# A nanobody against a universal stress protein, residue by residue

The target is a universal stress protein from Thermodesulforhabdus norvegica, or possibly one domain of it: MEDRILAVINGKELLRETLVRACEFAARTSAAVLVLVVLQEDSDCLLESEIRSRIEPLIDEQRLNGINVEYFIVWGDVRREVIRFIVEHNVNSVVWPFVENEEILSAAVQVQRVTGCRVEFVRSRMKQ

The starting binder is a nanobody (VHH): QVQLQESGGGLVQAGGSLRLSCAASERSSDISSMGWFRQAPGREREFLAQIILVIDYPYYAESVKDRTTISRDNAKNTVYLEMNNLNADDTGIYFCAAGRVRRLGQEDSFRYWGQGTQVTVSS

Here is the predicted structure of the unmutated complex.
């Protein structure tokens, strides 16, 4: 019923850029934003804590700007967890970090093929 | 063209179980989920179960989830429906369906349909 935009976070790279881009889309479309952090099973608790400390101020800022946004952390394979999340939360479109990691980029292609969601990649403008 | 073939229907005694199978004739890029529906005489077709193939994720209608299992055999392009503790209300035509998944349990997400297999539960 309500449009839902998913921001996929698979680490610290492009975390802010991906979250903010999803919120920019939501501002134009009145959609809700769901932020999904997918950590590998062998990640230590320091990484989770660091991710939370980066995400929470960004979410607070976006909420002050009127964006309906919340985040979730799961552990597992990025392709599996993102597909599961999309179908469980009726996600319409996905914002994905364009990181130099074949497994992560291949997962985005698979997500699009399986779910039919539109996938937008976010890149760093400062990397040349 | 993708064709779906159900098998395993027939007469079952009340309290018994059924095991249906559905074989897809080929893989297709627009099939990411397969599922089962049924239609009792004079009633509208109802959703029972579906499975998201690549992640092996089952989803069930609330009315049957306690006694129903959907599974797949990846090597054979085949999905199975097992339902236990049958009663007369389970009588009907059971259809296999395949398509993309966006919203779970939605009939209009399934592009391909089998011809159906009759299941009759005797008391």
């Amino acid at each position: 019923m309500e449009d839902r935009i998913l921001a996929v976070i698979n680490g610290k790279e492009l975390l802010r850029e991906t979250l903010v881009r999803a919120c920019e889309f939501a501002a134009r479309t009145s959609a809700a934003v769901l932020v999904l952090v997918v950590l590998q099973e062998d990640s230590d608790c320091l990484l989770e804590s660091e991710i939370r400390s980066r995400i929470e101020p960004l979410i607070d800022e976006q909420r002050l700007n009127g964006i309906n946004v919340e985040y979730f952390i799961v552990w597992g394979d990025v392709r599996r967890e993102v597909i599961r999340f999309i179908v469980e939360h009726n996600v319409n479109s996905v914002v994905w970090p364009f990181v130099e990691n074949e497994e992560i980029l291949s997962a985005a292609v698979q997500v699009q093929r399986v779910t039919g969601c539109r996938v937008e990649f976010v890149r760093s403008r400062m990397k040349q | 063209q993708v064709q779906l073939q159900e098998s395993g229907g027939g007469l079952v005694q009340a309290g018994g179980s059924l095991r249906l199978s559905c074989a897809a004739s080929e893989r297709s890029s627009d099939i990411s989920s397969m599922g089962w529906f049924r239609q009792a005489p004079g009633r509208e077709r109802e959703f029972l179960a579906q499975i998201i193939l690549v992640i092996d994720y089952p989803y069930y209608a609330e009315s049957v989830k306690d006694r129903t299992t959907i599974s797949r055999d990846n090597a054979k392009n085949t999905v199975y429906l097992e339902m236990n503790n049958l009663n007369a209300d389970d009588t009907g035509i059971y259809f296999c369906a395949a398509g993309r998944v966006r919203r779970l349990g939605q009939e209009d997400s399934f592009r391909y349909w089998g011809q159906g297999t009759q299941v009759t539960v005797s008391s």

The site is largely helical. Target residues Ile83, Val87 and Val114 offer a hydrophobic surface, accompanied by charged Arg79, Arg80, Arg84, Glu88 and Arg113 and by loop residues Asn90 and Gly116. The nanobody meets this site with all three binding loops, CDR1 to CDR3. Numbering is sequential along each chain and follows no antibody convention.

All structures and all effects on binding described here are computed, and none has been confirmed by measurement. Each mutant is made from, and compared with, the best design so far, called the parent. Changes are always in the binder.

## CDR1 and CDR2 beside target Val114

The first mutant combines Ser32Thr and Ser33Gln in CDR1. Ser32 lies against target Val114 and hydrogen-bonds to its backbone, while Ser33 has no lasting target contact. The pair is expected to help greatly and becomes the parent. Thr32 keeps both interactions, Gln33 finds no steady partner, and binder Val101 now also reaches Val114. The branched threonine may steady the loop, but the contacts hardly explain so large a gain, and neither change can be credited alone.

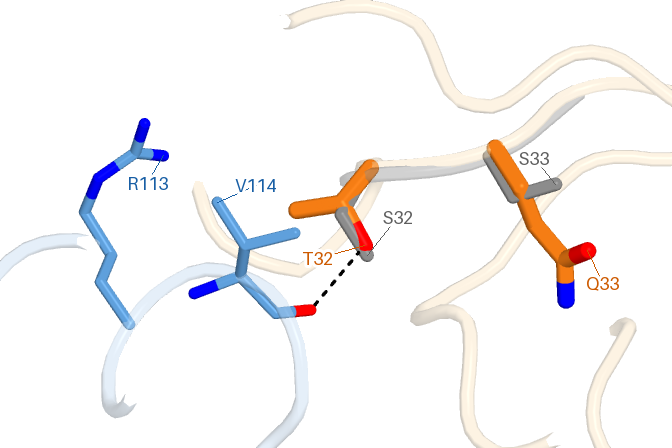
Ser32Thr and Ser33Gln near target Arg113 and Val114, with old side chains in gray, new ones in orange and target residues in blue. Throughout, dashed lines are the polar contacts of just the one model drawn; the discussion ignores those that don't recur across predictions.

Val54Ala in CDR2 comes with Arg111Lys in CDR3. Val54 rests on target Val114, whereas Arg111 makes no regular contact. The calculation favors this mutant, and both changes are carried forward. Ala54 gives up Val114, its backbone hydrogen-bonds to target Arg79, and Lys111 remains unengaged. A smaller side chain may let CDR2 settle more comfortably, although the two changes are not separated.

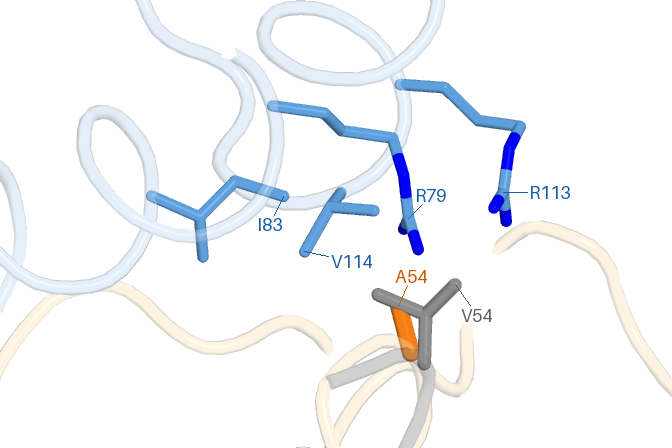
Val54Ala with target Arg79, Ile83, Arg113 and Val114.

## The hydrophobic surface and its margins

Val101His replaces a CDR3 valine that touches both Val87 and Val114 of the target. It is predicted to be deleterious and is dropped. His101 retains only Val87, and its neighbors shift: binder Ala54 trades Arg79 for Val114 and binder Tyr57 gains Val87, while CDR3 loses contacts with target Thr115 and Glu88. A polar ring probably fits this surface less well than a compact aliphatic group.

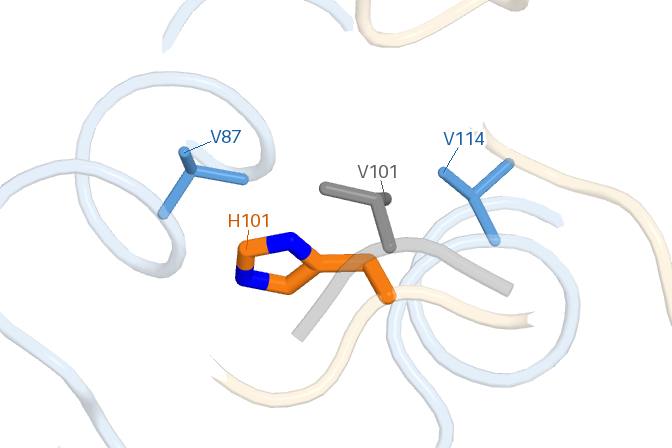
Val101His with target Val87 and Val114.

Ala54Ile enlarges the residue whose backbone bonds to target Arg79. The change is expected to hurt, so alanine stays. Ile54 leans on target Arg79 and Val114, but the hydrogen bond disappears and binder Ile55 loses target Arg84. Taken with the earlier valine, this suggests that branched bulk here displaces the loop, at a cost that the added packing does not repay.

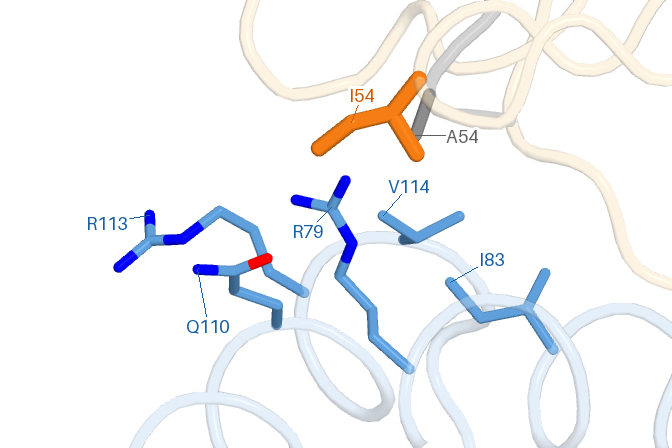
Ala54Ile among target Arg79, Ile83, Gln110, Arg113 and Val114.

Leu104Ile moves the branch point of a CDR3 side chain lying against target Val87 and Glu88. It is predicted to be beneficial and joins the parent. Ile104 itself keeps only Glu88, but CDR2 gains contacts: Ile52 reaches target Ile83, Tyr59 reaches target Val87, and Tyr57 switches its hydrogen bond from target Glu88 to Arg84. The benefit plausibly comes from this reseating. The bond from Ala54 to Arg79 is lost, so it appears dispensable.

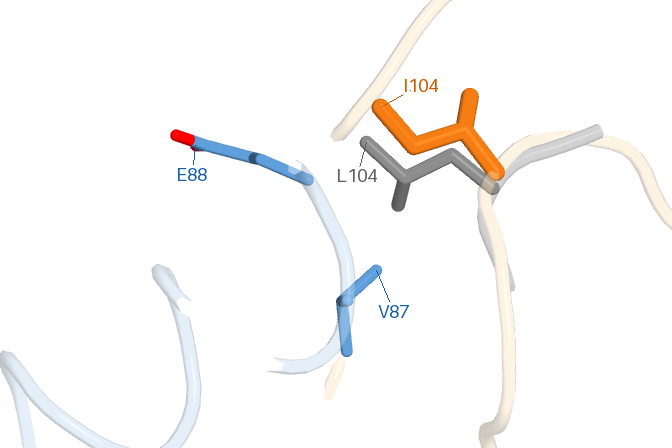
Leu104Ile beside target Val87 and Glu88.

## Along CDR1 and CDR3

Ile31Val and Asp108Glu alter two residues with no persistent target contact. Together they are predicted to be neutral, and the parent is retained. Neither new residue engages the target, as might be expected of conservative changes outside the contact surface.

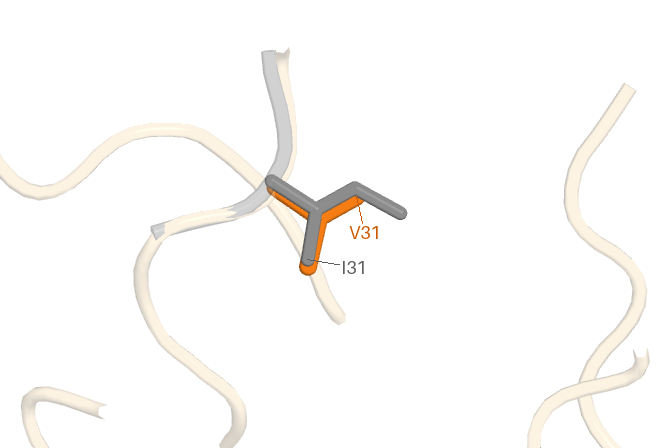
Ile31Val, with no target residue near enough to be drawn.

Ile104Met puts an unbranched chain in place of the isoleucine resting on target Glu88. The calculation disfavors it, and isoleucine remains. Met104 loses Glu88 and only grazes target Val87. Since leucine also ranks below isoleucine, the position seems to prefer a compact shape branched near the backbone, beyond simple hydrophobicity.

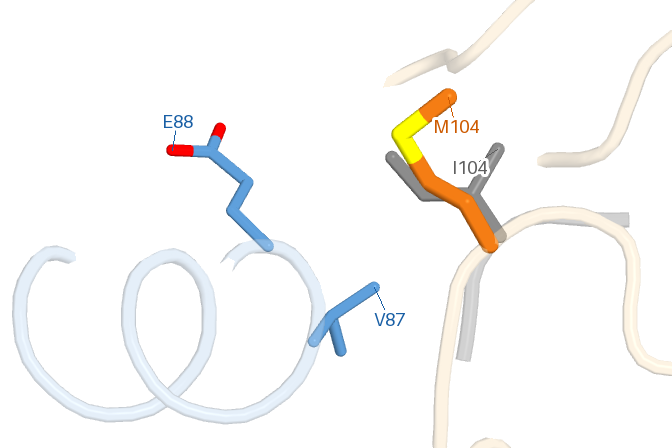
Ile104Met beside target Val87 and Glu88.

## CDR2 and the helix from Arg79 to Glu88

Ile55Tyr and Tyr57Ser are made together. Ile55 sits against target Arg80, Ile83 and Arg84, with a backbone hydrogen bond to Arg80, while Tyr57 both lies on Arg84 and hydrogen-bonds to it. The mutant is predicted to be strongly deleterious and is discarded. Tyr55 still touches Arg80 and Ile83, but its hydrogen bond now goes to the Arg84 backbone. Ser57 holds no steady contact, and binder Ile104 picks up Val87. Lost packing around Arg84 is a likely cause, to which either change could contribute.

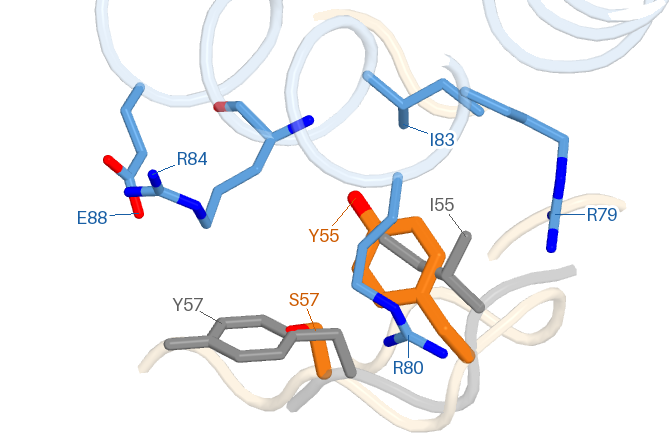
Ile55Tyr and Tyr57Ser with target Arg79, Arg80, Ile83, Arg84 and Glu88.

Tyr57Asp exchanges the ring on target Arg84 for a short acidic side chain. This is expected to hurt and is not kept. Asp57 does form salt bridges with target Arg80 and Arg84. Charged groups must shed water to pair, however, and these bridges apparently do not make up for the packing and hydrogen bond of tyrosine.

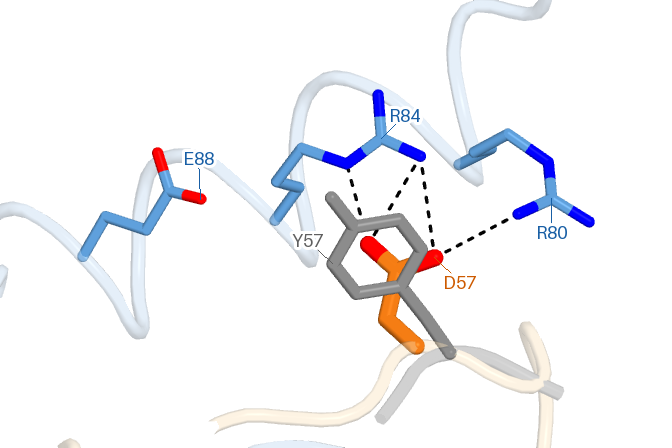
Tyr57Asp with target Arg80, Arg84 and Glu88.

Ile52Phe introduces an aromatic ring where isoleucine meets target Ile83 and Val87. It is heavily disfavored by the calculation, and the parent stands. The mutant cannot be placed on the target with confidence, so its contacts are unknown. One possibility is that the ring is too large for the space against the helix.

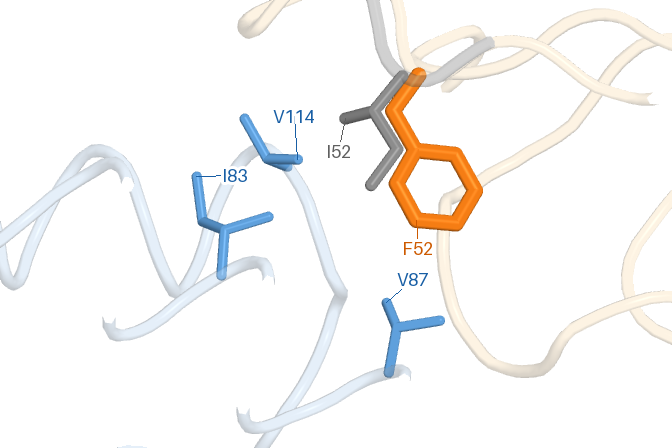
Ile52Phe with target Ile83, Val87 and Val114.

Tyr57Phe removes the hydroxyl from the tyrosine bonded to target Arg84. It is paired with Arg100Tyr, at a CDR3 residue that touches target Thr115 and hydrogen-bonds to the backbone of target Arg113. The combination is predicted to be deleterious and is set aside. Phe57 stays on Arg84 without the hydrogen bond, and Tyr100 merely brushes Arg113 and Val114. Each position loses a polar interaction, and either loss could explain the result.

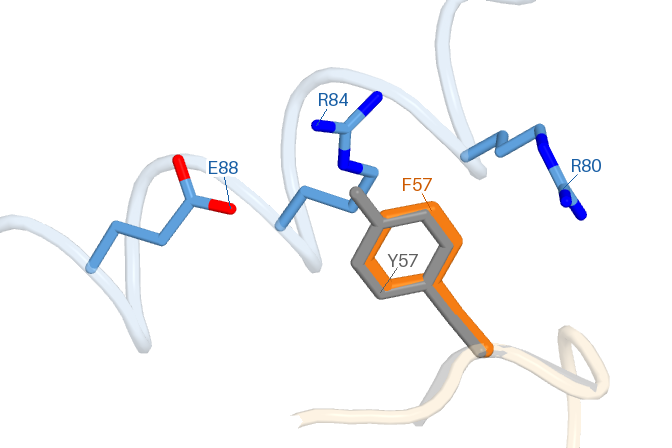
Tyr57Phe with target Arg80, Arg84 and Glu88.

Tyr59Lys replaces a ring that covers target Val87 and Glu88 and hydrogen-bonds to the latter. The change is expected to hurt severely, and tyrosine is retained. Lys59 forms a salt bridge with Glu88 but loses the packing. New contacts from binder Tyr57, Arg103 and Ile104 to target Glu88, Met1 and Val87, respectively, do not compensate. As at position 57, a complementary charge seems a poor substitute for a well-seated tyrosine.

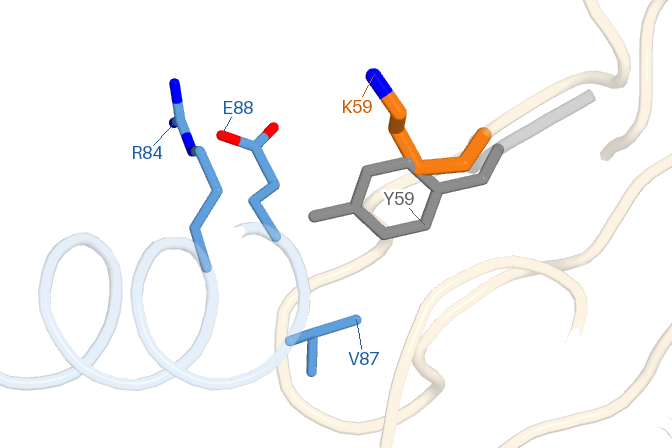
Tyr59Lys with target Arg84, Val87 and Glu88.

## CDR3, the target loops and the adjoining helices

Arg103Met removes the charge from a residue lying against target Asn90. The calculation is essentially indifferent, and the parent is unchanged. Met103 makes the same contact, which suggests that it depends on the body of the side chain more than on its charged tip.

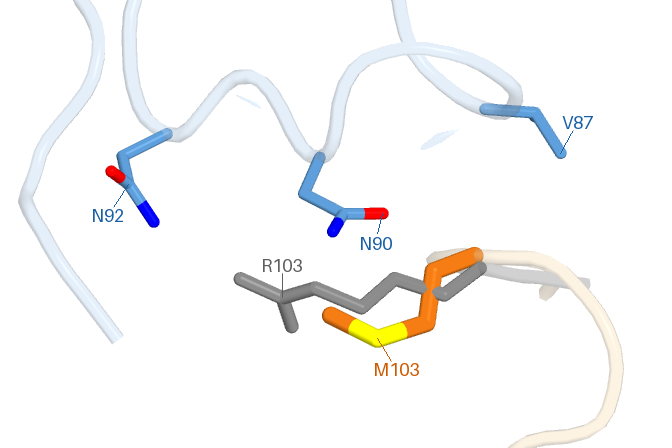
Arg103Met near target Val87, Asn90 and Asn92.

Ile55Glu in CDR2 is combined with Arg102Ser in CDR3. Ile55 contacts target Arg80, Ile83 and Arg84, whereas Arg102 only skims target Ile86, Val87, Thr115 and Gly116. This mutant is strongly disfavored by the calculation and goes no further. Glu55 forms a salt bridge with target Arg79 and still touches Arg80 and Ile83, but loses Arg84 and the backbone bond to Arg80. Binder Tyr57 also loses its bond to Arg84. Ser102 keeps just a faint contact with Val87, which binder Ile104 now reaches. Placing a charge beside Ile83 is probably costly, though a contribution from Ser102 cannot be excluded.

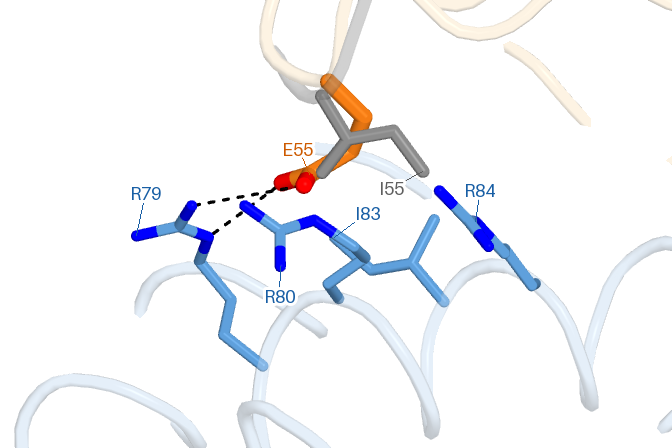
Ile55Glu with target Arg79, Arg80, Ile83 and Arg84.

Arg103Gln substitutes an uncharged amide for the arginine on target Asn90. It is predicted to be neutral and is not adopted. Gln103 preserves the contact, and binder Arg102 settles onto target Thr115. With arginine, methionine and glutamine faring alike, a fairly long side chain appears sufficient here.

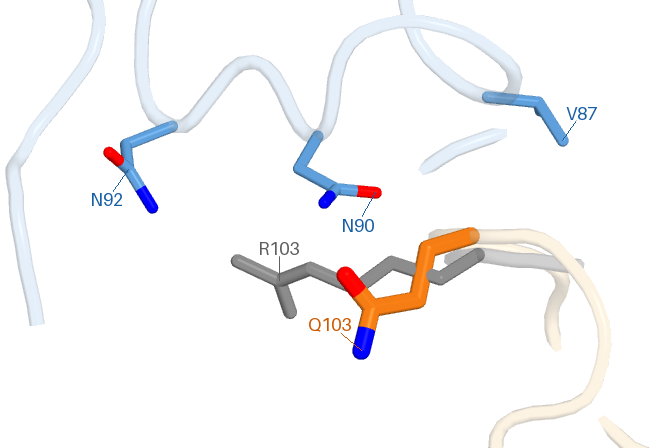
Arg103Gln near target Val87, Asn90 and Asn92.

Val101Thr swaps a methyl for a hydroxyl in a residue that now touches target Val87, Val114 and Thr115. The change is expected to hurt, so valine stays. Thr101 remains on Val114 and gains a backbone-to-backbone hydrogen bond with it, but loses Thr115 and Val87, although binder Ile104 picks up the latter. Because threonine is close to valine in shape, polarity is the likelier problem, in keeping with the histidine result.

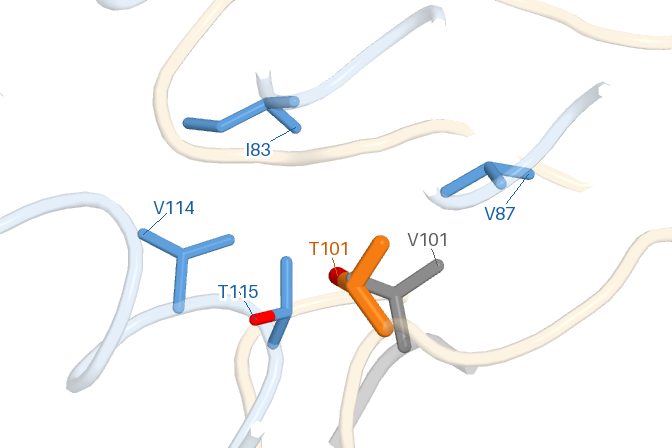
Val101Thr with target Ile83, Val87, Val114 and Thr115.

## The interface as a whole

The best design carries Ser32Thr, Ser33Gln, Val54Ala, Leu104Ile and Arg111Lys. The calculation favors it by a large margin over the starting nanobody, and its interface is predicted with confidence.

Its sequence is: QVQLQESGGGLVQAGGSLRLSCAASERSSDITQMGWFRQAPGREREFLAQIILAIDYPYYAESVKDRTTISRDNAKNTVYLEMNNLNADDTGIYFCAAGRVRRIGQEDSFKYWGQGTQVTVSS

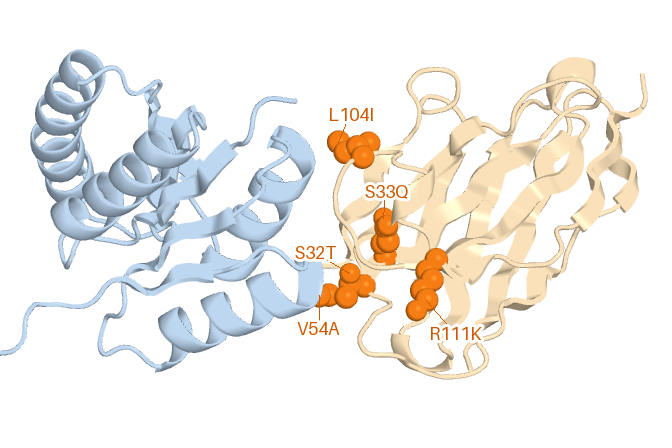
The final complex, with the target in pale blue, the binder in pale orange and side chains that differ from the start as orange spheres.

The predictions favor a binder that covers target Ile83, Val87 and Val114 with branched aliphatic side chains, namely Ile52, Ile55 and Val101. Around these they favor tyrosines that both pack and hydrogen-bond, Tyr57 on target Arg84 and Tyr59 on target Glu88, together with a small residue at 54 and isoleucine at 104. Binder Thr32 and Arg100 bond to the target backbone at Val114 and Arg113, although the evidence for them, as for Ile55, comes only from paired changes. Position 103 accepts varied long side chains, and 31 and 108 tolerate conservative changes.

The predictions argue against extra bulk at binder positions 52 and 54, polarity at 101 and methionine at 104. They also argue against trading packing for charge: although the site is rich in charged residues, every mutant that gains a salt bridge at 55, 57 or 59 is computed to fare worse than its parent.